# Antibody recognition of the DNAJC30 J domain

The target is the J domain of mouse mitochondrial DnaJ homolog subfamily C member 30.

Target sequence: ALYELLGVPSTATQAQIKAAYYRQSFLYHPDRNPGSAEAAERFTRVSEAYLVLGSTILRRKYDRGL

Starting Fv, with heavy (HC) and light (LC) chains each numbered sequentially: VH: EVQLVESGGGLVQPGGSLRLSCAASGFTFSGYSMNWVRQAPGKGLEWVSYIFNRDGIPYYADSVKGRFTISRDNAKNSLYLQMNSLRAEDTAVYYCARSSGDGGSGGSGDGFEYWGQGTLVTVSS VL: DIVMTQSPLSLPVTPGEPASISCRSSQSLQLSEDKIYLDWYLQKPGQSPQLLIYLASNRASGVPDRFSGSGSGTDFTLKISRVEAEDVGVYYCMQGLFLYTFGQGTRLEIK

In silico complex, binder last:
């Protein structure tokens, strides 16, 4: 689930979601994890989760499908 | 030879603004993430801001968030710190520091291997 | 926030003797066996800081082998096997797991 991937509850505010995205991005950024396929995959999944949850419109659609 | 040279410090009143610059040479600037670190007179080191080399995502210490903006111009080999709404507690020597990058790390991790000489910012009425 | 606590804050040492500086973090800095986000820096009087140790135990380029770092999890130590006059200054640990936080510094002095 996208919330679990970012490590936030489904009740998180947009600010908390953005903060969680920034935290996960820092930890798994390719610039800090050269040559790590695991970090690159995690970074991609975190970025994709934020594309949905960081948009109030897309987040609302996602939440309705839960 | 790696060199980092800060400039733009000076005396400014509370509420004022300053823009710091860091001129880089001796390495491929665009391959490295960059930092600002400050030190108040007689005090310890405080990290201020970080910017990734690849996508330019910036990070800030809570004490400066919303007031300071880090940026870089890879064509000019330059790092910047725009400081707005300055307060007395922002008085410090500001250092530019290079951390590791995707293409140039050499295994140093995130260590700040190279530092500039610092530029003094004094915020006083 | 990750808090970094150094001890001692002041360390007078007789030249030729060993010195040991402790650094403790409020949470683990270990992402894996090889990814321990703890650095040590030295700031000599009147100079910019310089990197001594990265990833807890690796000496930076040009750092004498009398300096060594160890530790994992939340507890870290910098050791100087025989202190020299040029080692005077303030030593800082720094975490780099999430953002960056320096310890308060340890002032090493010759007594």
């Amino acid at each position: 689930a996208l919330y679990e991937l970012l490590g936030v509850p489904s009740t998180a505010t947009q600010a908390q979601i953005k903060a969680a995205y920034y935290r996960q991005s820092f930890l798994y950024h390719p610039d800090r994890n050269p040559g790590s396929a695991e970090a690159a995959e995690r970074f991609t999944r975190v970025s994709e989760a934020y594309l949905v949850l960081g948009s109030t419109i897309l987040r609302r659609k996602y939440d309705r499908g839960l | 030879e790696v060199q980092l040279v800060e400039s733009g410090g000076g005396l400014v009143q509370p509420g004022g603004s300053l823009r710091l610059s860091c001129a880089a040479s001796g390495f491929t600037f665009s391959g490295y993430s960059m930092n600002w670190v400050r030190q108040a007179p007689g005090k310890g080191l405080e990290w201020v801001s970080y910017i990734f080399n690849r996508d330019g995502i910036p990070y800030y210490a809570d004490s400066v968030k919303g007031r300071f903006t880090i940026s870089r111009d890879n064509a000019k080999n330059s790092l910047y710190l725009q400081m707005n709404s300055l307060r007395a507690e922002d008085t410090a020597v500001y250092y530019c520091a290079r951390s590791s990058g995707d293409g140039g790390s050499g295994g140093s991790g995130d260590g700040f291997e190279y530092w500039g000489q610092g530029t003094l910012v004094t915020v006083s009425s | 926030d990750i808090v970094m606590t150094q001890s001692p804050l002041s360390l007078p040492v007789t030249p030729g003797e060993p010195a040991s500086i402790s650094c403790r973090s409020s949470q683990s800095l270990q992402l894996s066996e090889d990814k321990i986000y703890l650095d040590w820096y030295l700031q000599k009087p009147g100079q910019s800081p310089q990197l001594l140790i990265y990833l807890a135990s690796n000496r930076a380029s040009g750092v004498p082998d009398r300096f060594s770092g160890s530790g994992s999890g939340t507890d870290f130590t910098l050791k100087i096997s025989r202190v020299e006059a040029e080692d005077v200054g303030v030593y800082y640990c720094m975490q780099g797991l999430f953002l960056y936080t320096f310890g308060q510094g340890t002032r090493l002095e010759i007594k």

All structures and binding outcomes here are computed predictions, not assay results.

## CDR-H2 and the surroundings of target H29 to R32

Following HC Y50N + HC D55E, the complex shows improved predicted binding, and this variant becomes the parent. HC N50 gives up most of the tyrosine's packing on target F26. HC E55 hydrogen-bonds to target H29 through backbone and reaches target F43, while HC Y59 gains a hydrogen bond to target S25. The longer glutamate may fit better, but neither substitution is tested alone.

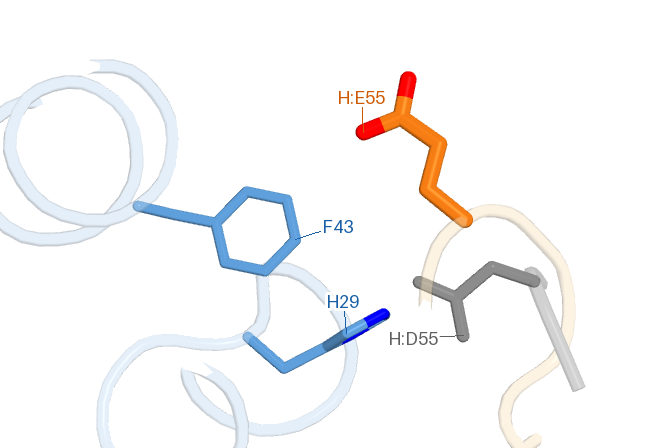
HC D55E beside target H29 and F43, with the old side chain gray, the new one orange and target residues blue. Each close-up shows one of several predicted models, with close polar atoms joined by dashes; the text follows the consensus of the predictions, so the two can differ.

The binder with HC G101D + HC G104Y + LC Y37F is predicted to underperform the parent. LC F37 settles against target R32, but HC Y104 only grazes target P34, and HC Y59 loses its bond to the target Y22 backbone. HC D101 finds no lasting partner and may be repelled by nearby target D31.

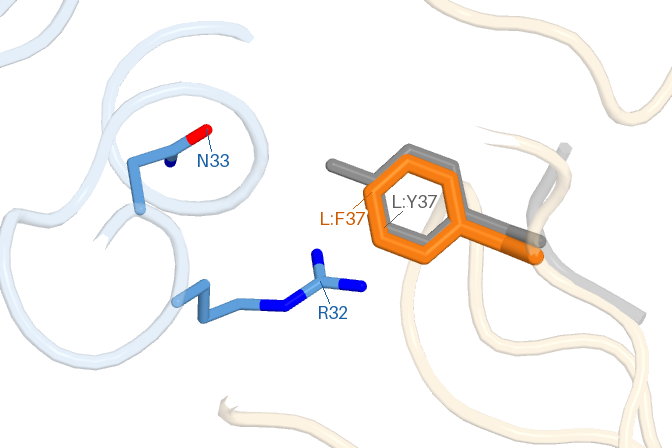
LC Y37F beside target R32 and N33.

HC S33W + HC R54S + HC G107F is modelled as a strongly affinity-reducing change. No reliable bound arrangement emerges, so the new contacts are unknown. In the parent, HC S33 hydrogen-bonds to target D31, while the other positions contribute little. Tryptophan plausibly removes that bond and crowds the site.

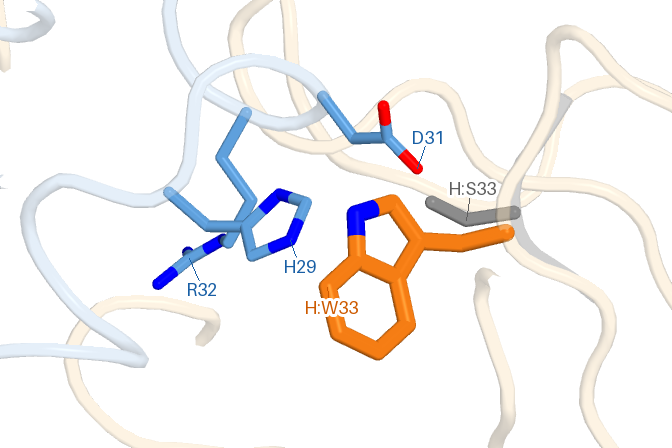
HC S33W, overlaid on the parent's pose, with target H29, D31 and R32.

## Between target Y22 and D31

HC I57M + HC D102S + LC L99V is expected to favor complex formation, and all three substitutions pass into the parent. Flexible HC M57 keeps the contact with target Y22 and extends to target Y21. HC S102 removes a negative charge near target D31, and neighboring HC G101 gains a backbone-to-backbone hydrogen bond with that aspartate. Either effect could outweigh the looser contact of LC V99 with target F26.

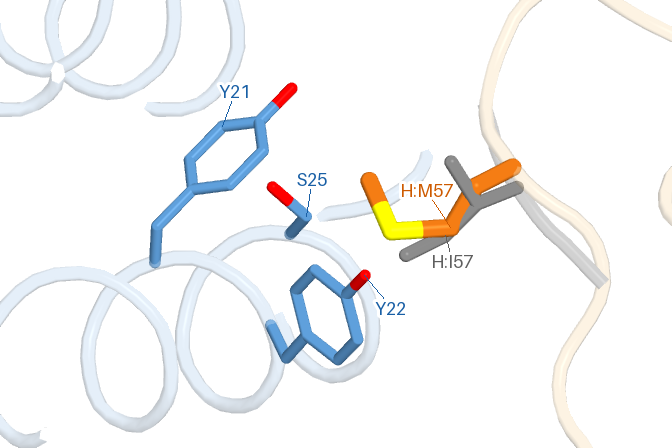
HC I57M beside target Y21, Y22 and S25.

The predicted effect of HC F52W + HC E55L + HC S100R is that binding gets neither stronger nor weaker, so the parent stays. HC W52 covers target F26, H29, D31 and R32 as phenylalanine does, and HC L55 keeps the backbone bond to target H29. Bonds from HC positions 100 and 101 to the target D31 backbone disappear, suggesting that they are dispensable or compensated here.

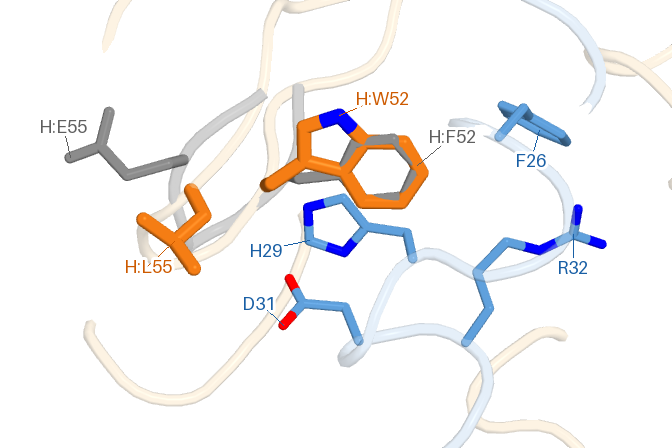
HC F52W + HC E55L with target F26, H29, D31 and R32.

Following HC P58T + LC Y100F, computed binding is essentially unchanged, and neither is kept. LC F100 still lies against target F26, and HC T58 merely brushes target Y22. A new hydrogen bond from LC K35 to target N33 may offset the one lost between HC E55 and target H29.

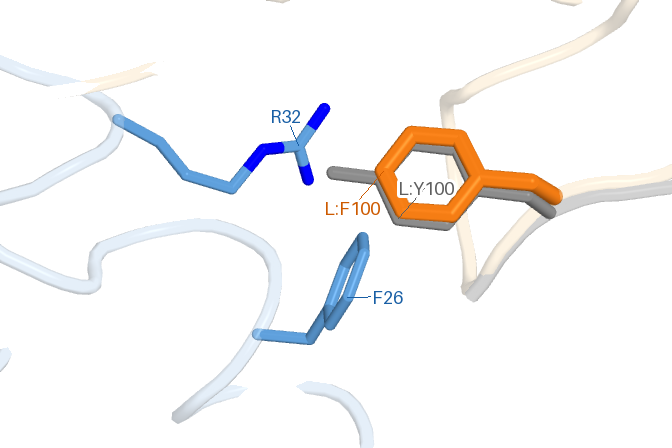
LC Y100F beside target F26 and R32.

The binder with HC N53Y + HC M57W + HC D110Y is expected to underperform the parent. HC Y53 adds packing on target D31, and HC W57 reaches target K18. However, replacing HC D110 removes the salt bridge to target R32, and the tyrosine makes no stable contact. Extra aromatic surface apparently cannot replace the charge pair.

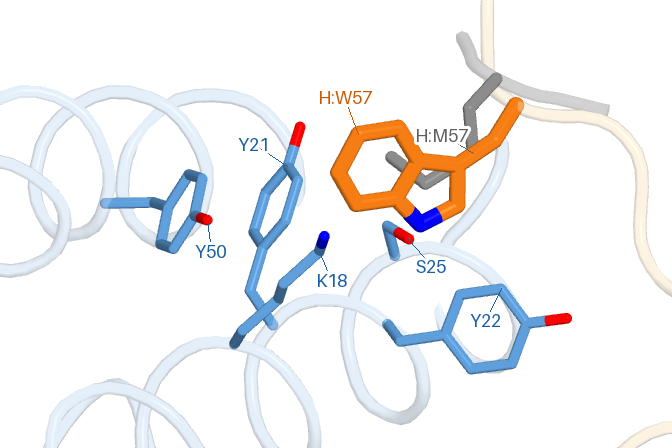
HC M57W with target K18, Y21, Y22, S25 and Y50.

## CDR-L3, CDR-H2 and the stretch from target Y22 to R32

HC G101H + LC F98M is an affinity-reducing change in the predictions. LC F98 spans target Y22, R23 and F26, whereas methionine retains only target R23. HC H101 loses the glycine's bond to the target D31 backbone, and the bond from HC S100 goes too. Either site could be responsible.

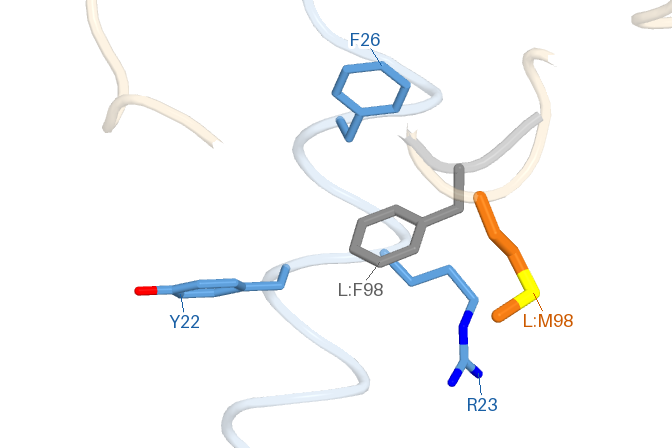
LC F98M beside target Y22, R23 and F26.

HC N53R + LC K35T is predicted to disfavor complex formation. HC R53 gains a salt bridge to target D31, while LC T35 loses faint contacts with target R32 and N33. HC S100 and HC G101 release the target D31 backbone, and HC Y59 releases that of target Y22. The long arginine may secure its charge pair at the expense of the surrounding fit.

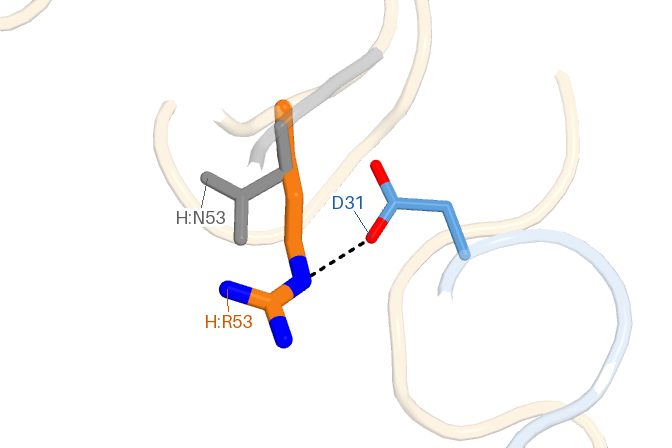
HC N53R beside target D31.

The expected effect of HC S33R + HC F52R + HC D110F is that binding gets much weaker. The complex cannot be placed with confidence, so any explanation rests on the parent. The substitutions remove the serine bonded to target D31, the ring lying across target F26 to R32, and the acid paired with target R32. The new arginines may also repel target R32.

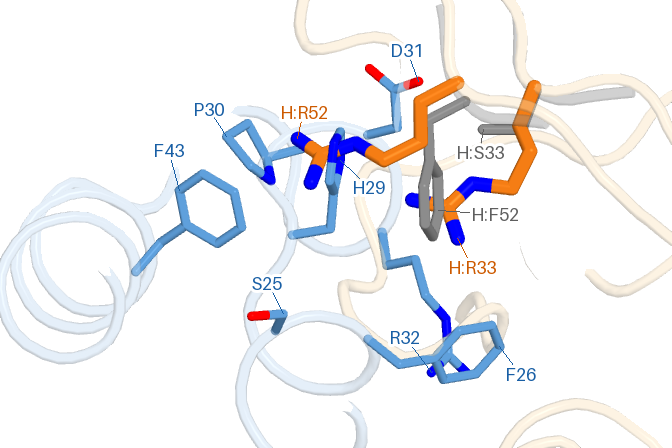
HC F52R + HC S33R, overlaid on the parent's pose, near target F26, H29, D31 and R32.

Following LC F98I, the complex shows impaired predicted binding. Like methionine, isoleucine holds target R23 but loses target Y22 and F26, and HC Y59 trades its bond to the target Y22 backbone for one to target S25. This single substitution suggests that hydrophobicity is insufficient: the site seems to need a broad, flat ring.

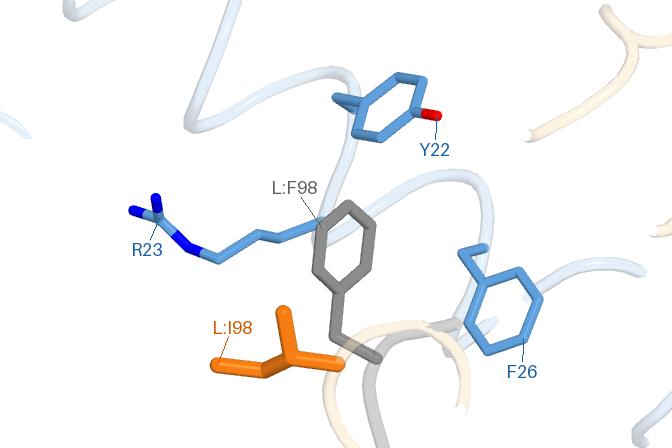
LC F98I beside target Y22, R23 and F26.

The binder with HC Y59W is modelled to underperform the parent. Tryptophan still rests on target Y22 and F26 but loses the tyrosine's hydrogen bonds to their backbone, and HC M57 slips off target Y21. Here the hydroxyl appears to matter along with the ring.

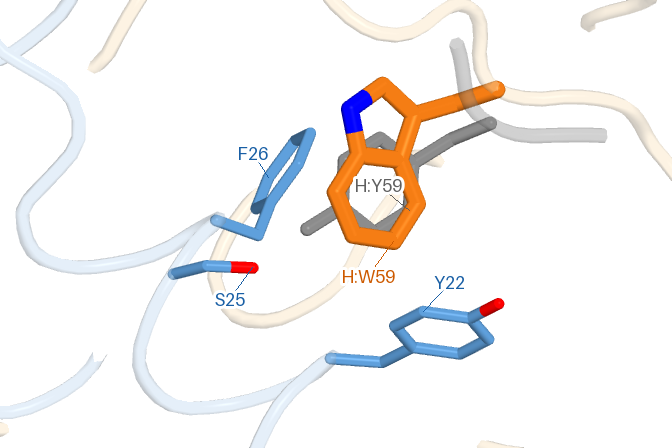
HC Y59W beside target Y22, S25 and F26.

## Around target D31 and P34

HC N53S is a predicted affinity-enhancing change and enters the parent. Serine keeps the backbone hydrogen bond to target D31 and adds a side-chain bond, while HC R54 comes to rest on target P30. The HC G101 bond to target D31 is lost, so it is evidently not essential. A short hydroxyl seems to suit this spot better than tyrosine or arginine, although those appear only in combinations.

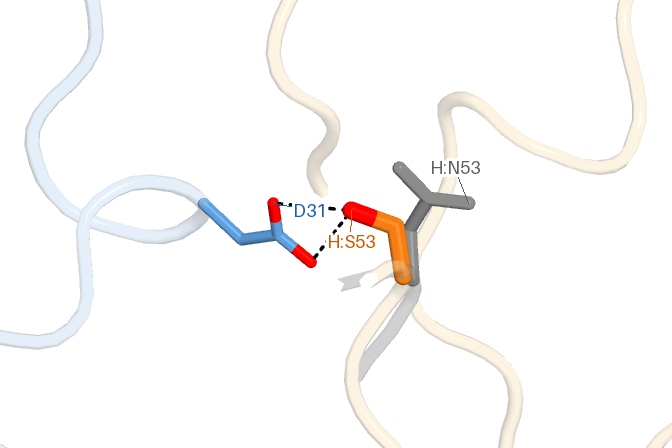
HC N53S beside target D31.

HC S100E + HC G104L + LC Y37S is expected to disfavor complex formation. HC E100 loses the serine's bond to the target D31 backbone and may bring a like charge near that aspartate. LC S37 gives up most of the ring's packing on target R32, and HC L104 finds no steady partner. The loss cannot be assigned to one substitution.

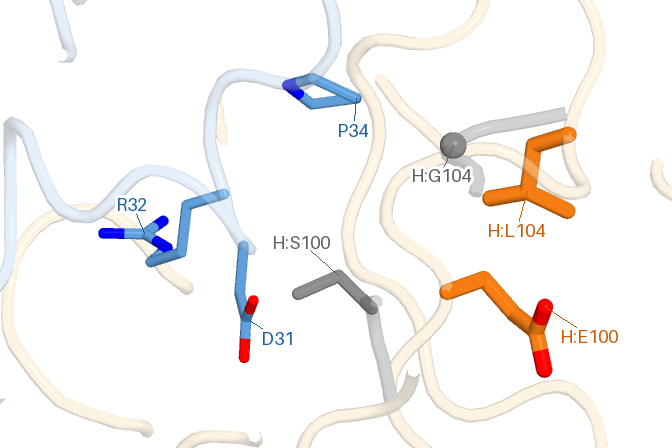
HC S100E + HC G104L with target D31, R32 and P34.

## CDR-L3 beside target F26

The computed effect of HC G104S + LC Y100F is that binding gets neither stronger nor weaker, and the parent stands. HC S104 skims target P34 as glycine does, and LC F100 preserves the ring contact with target F26.

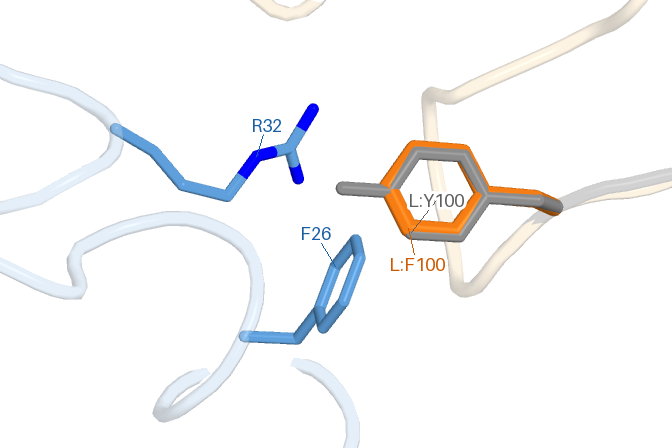
LC Y100F with target F26 and R32.

Following LC Y100F alone, predicted binding is again about unchanged, and tyrosine is retained. Packing on target F26 persists, although LC L97 loses its contact with target L27. This hydroxyl, unlike that of HC Y59, appears dispensable.

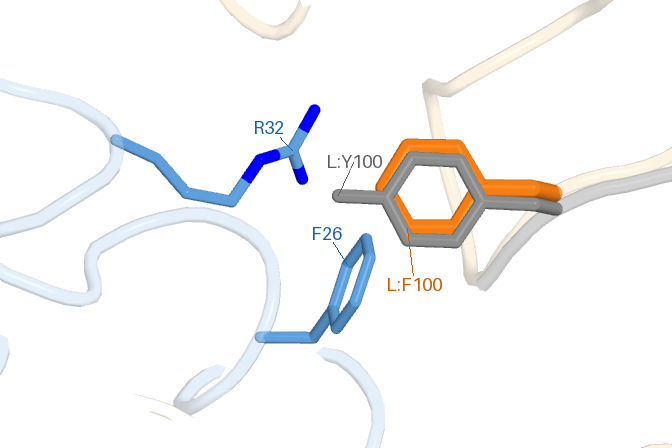
LC Y100F near target F26 and R32.

## The whole interface

The best design carries HC Y50N + HC N53S + HC D55E + HC I57M + HC D102S + LC L99V. It is predicted to bind far better than the starting Fv, with moderate confidence in the modelled interface.

Final Fv: VH: EVQLVESGGGLVQPGGSLRLSCAASGFTFSGYSMNWVRQAPGKGLEWVSNIFSREGMPYYADSVKGRFTISRDNAKNSLYLQMNSLRAEDTAVYYCARSSGSGGSGGSGDGFEYWGQGTLVTVSS VL: DIVMTQSPLSLPVTPGEPASISCRSSQSLQLSEDKIYLDWYLQKPGQSPQLLIYLASNRASGVPDRFSGSGSGTDFTLKISRVEAEDVGVYYCMQGLFVYTFGQGTRLEIK

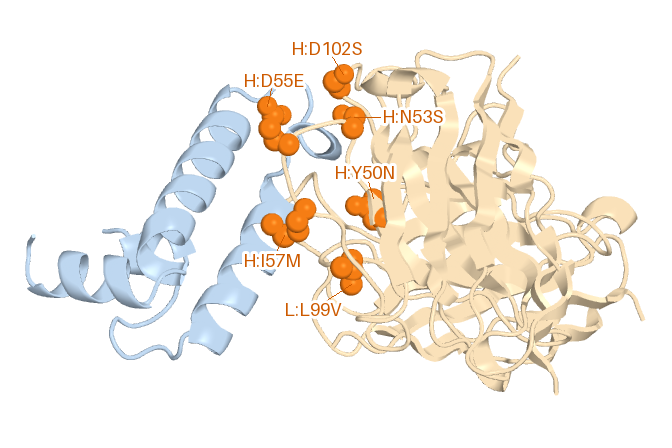
The final complex, with the target pale blue, the binder pale orange and substituted side chains as orange spheres.

Against target Y22 and F26, the predictions favor aromatic side chains: phenylalanine at LC 98, tyrosine with its backbone-bonding hydroxyl at HC 59, and either of these at LC 100. Combined substitutions also support an aromatic ring at HC 52, methionine at HC 57 and, less specifically, glutamate at HC 55.

Around target D31, they favor small hydrogen-bond donors, most clearly serine at HC 53 and probably at HC 33. Target R32 appears best served by aspartate at HC 110, with a ring at LC 37 alongside.

The predictions argue most directly against nonaromatic replacements at LC 98 and tryptophan at HC 59. With less certainty, because the changes come in groups, they also discourage bulky residues at HC 33 and HC 53, acids at HC 100 to 102, and loss of the salt bridge to target R32.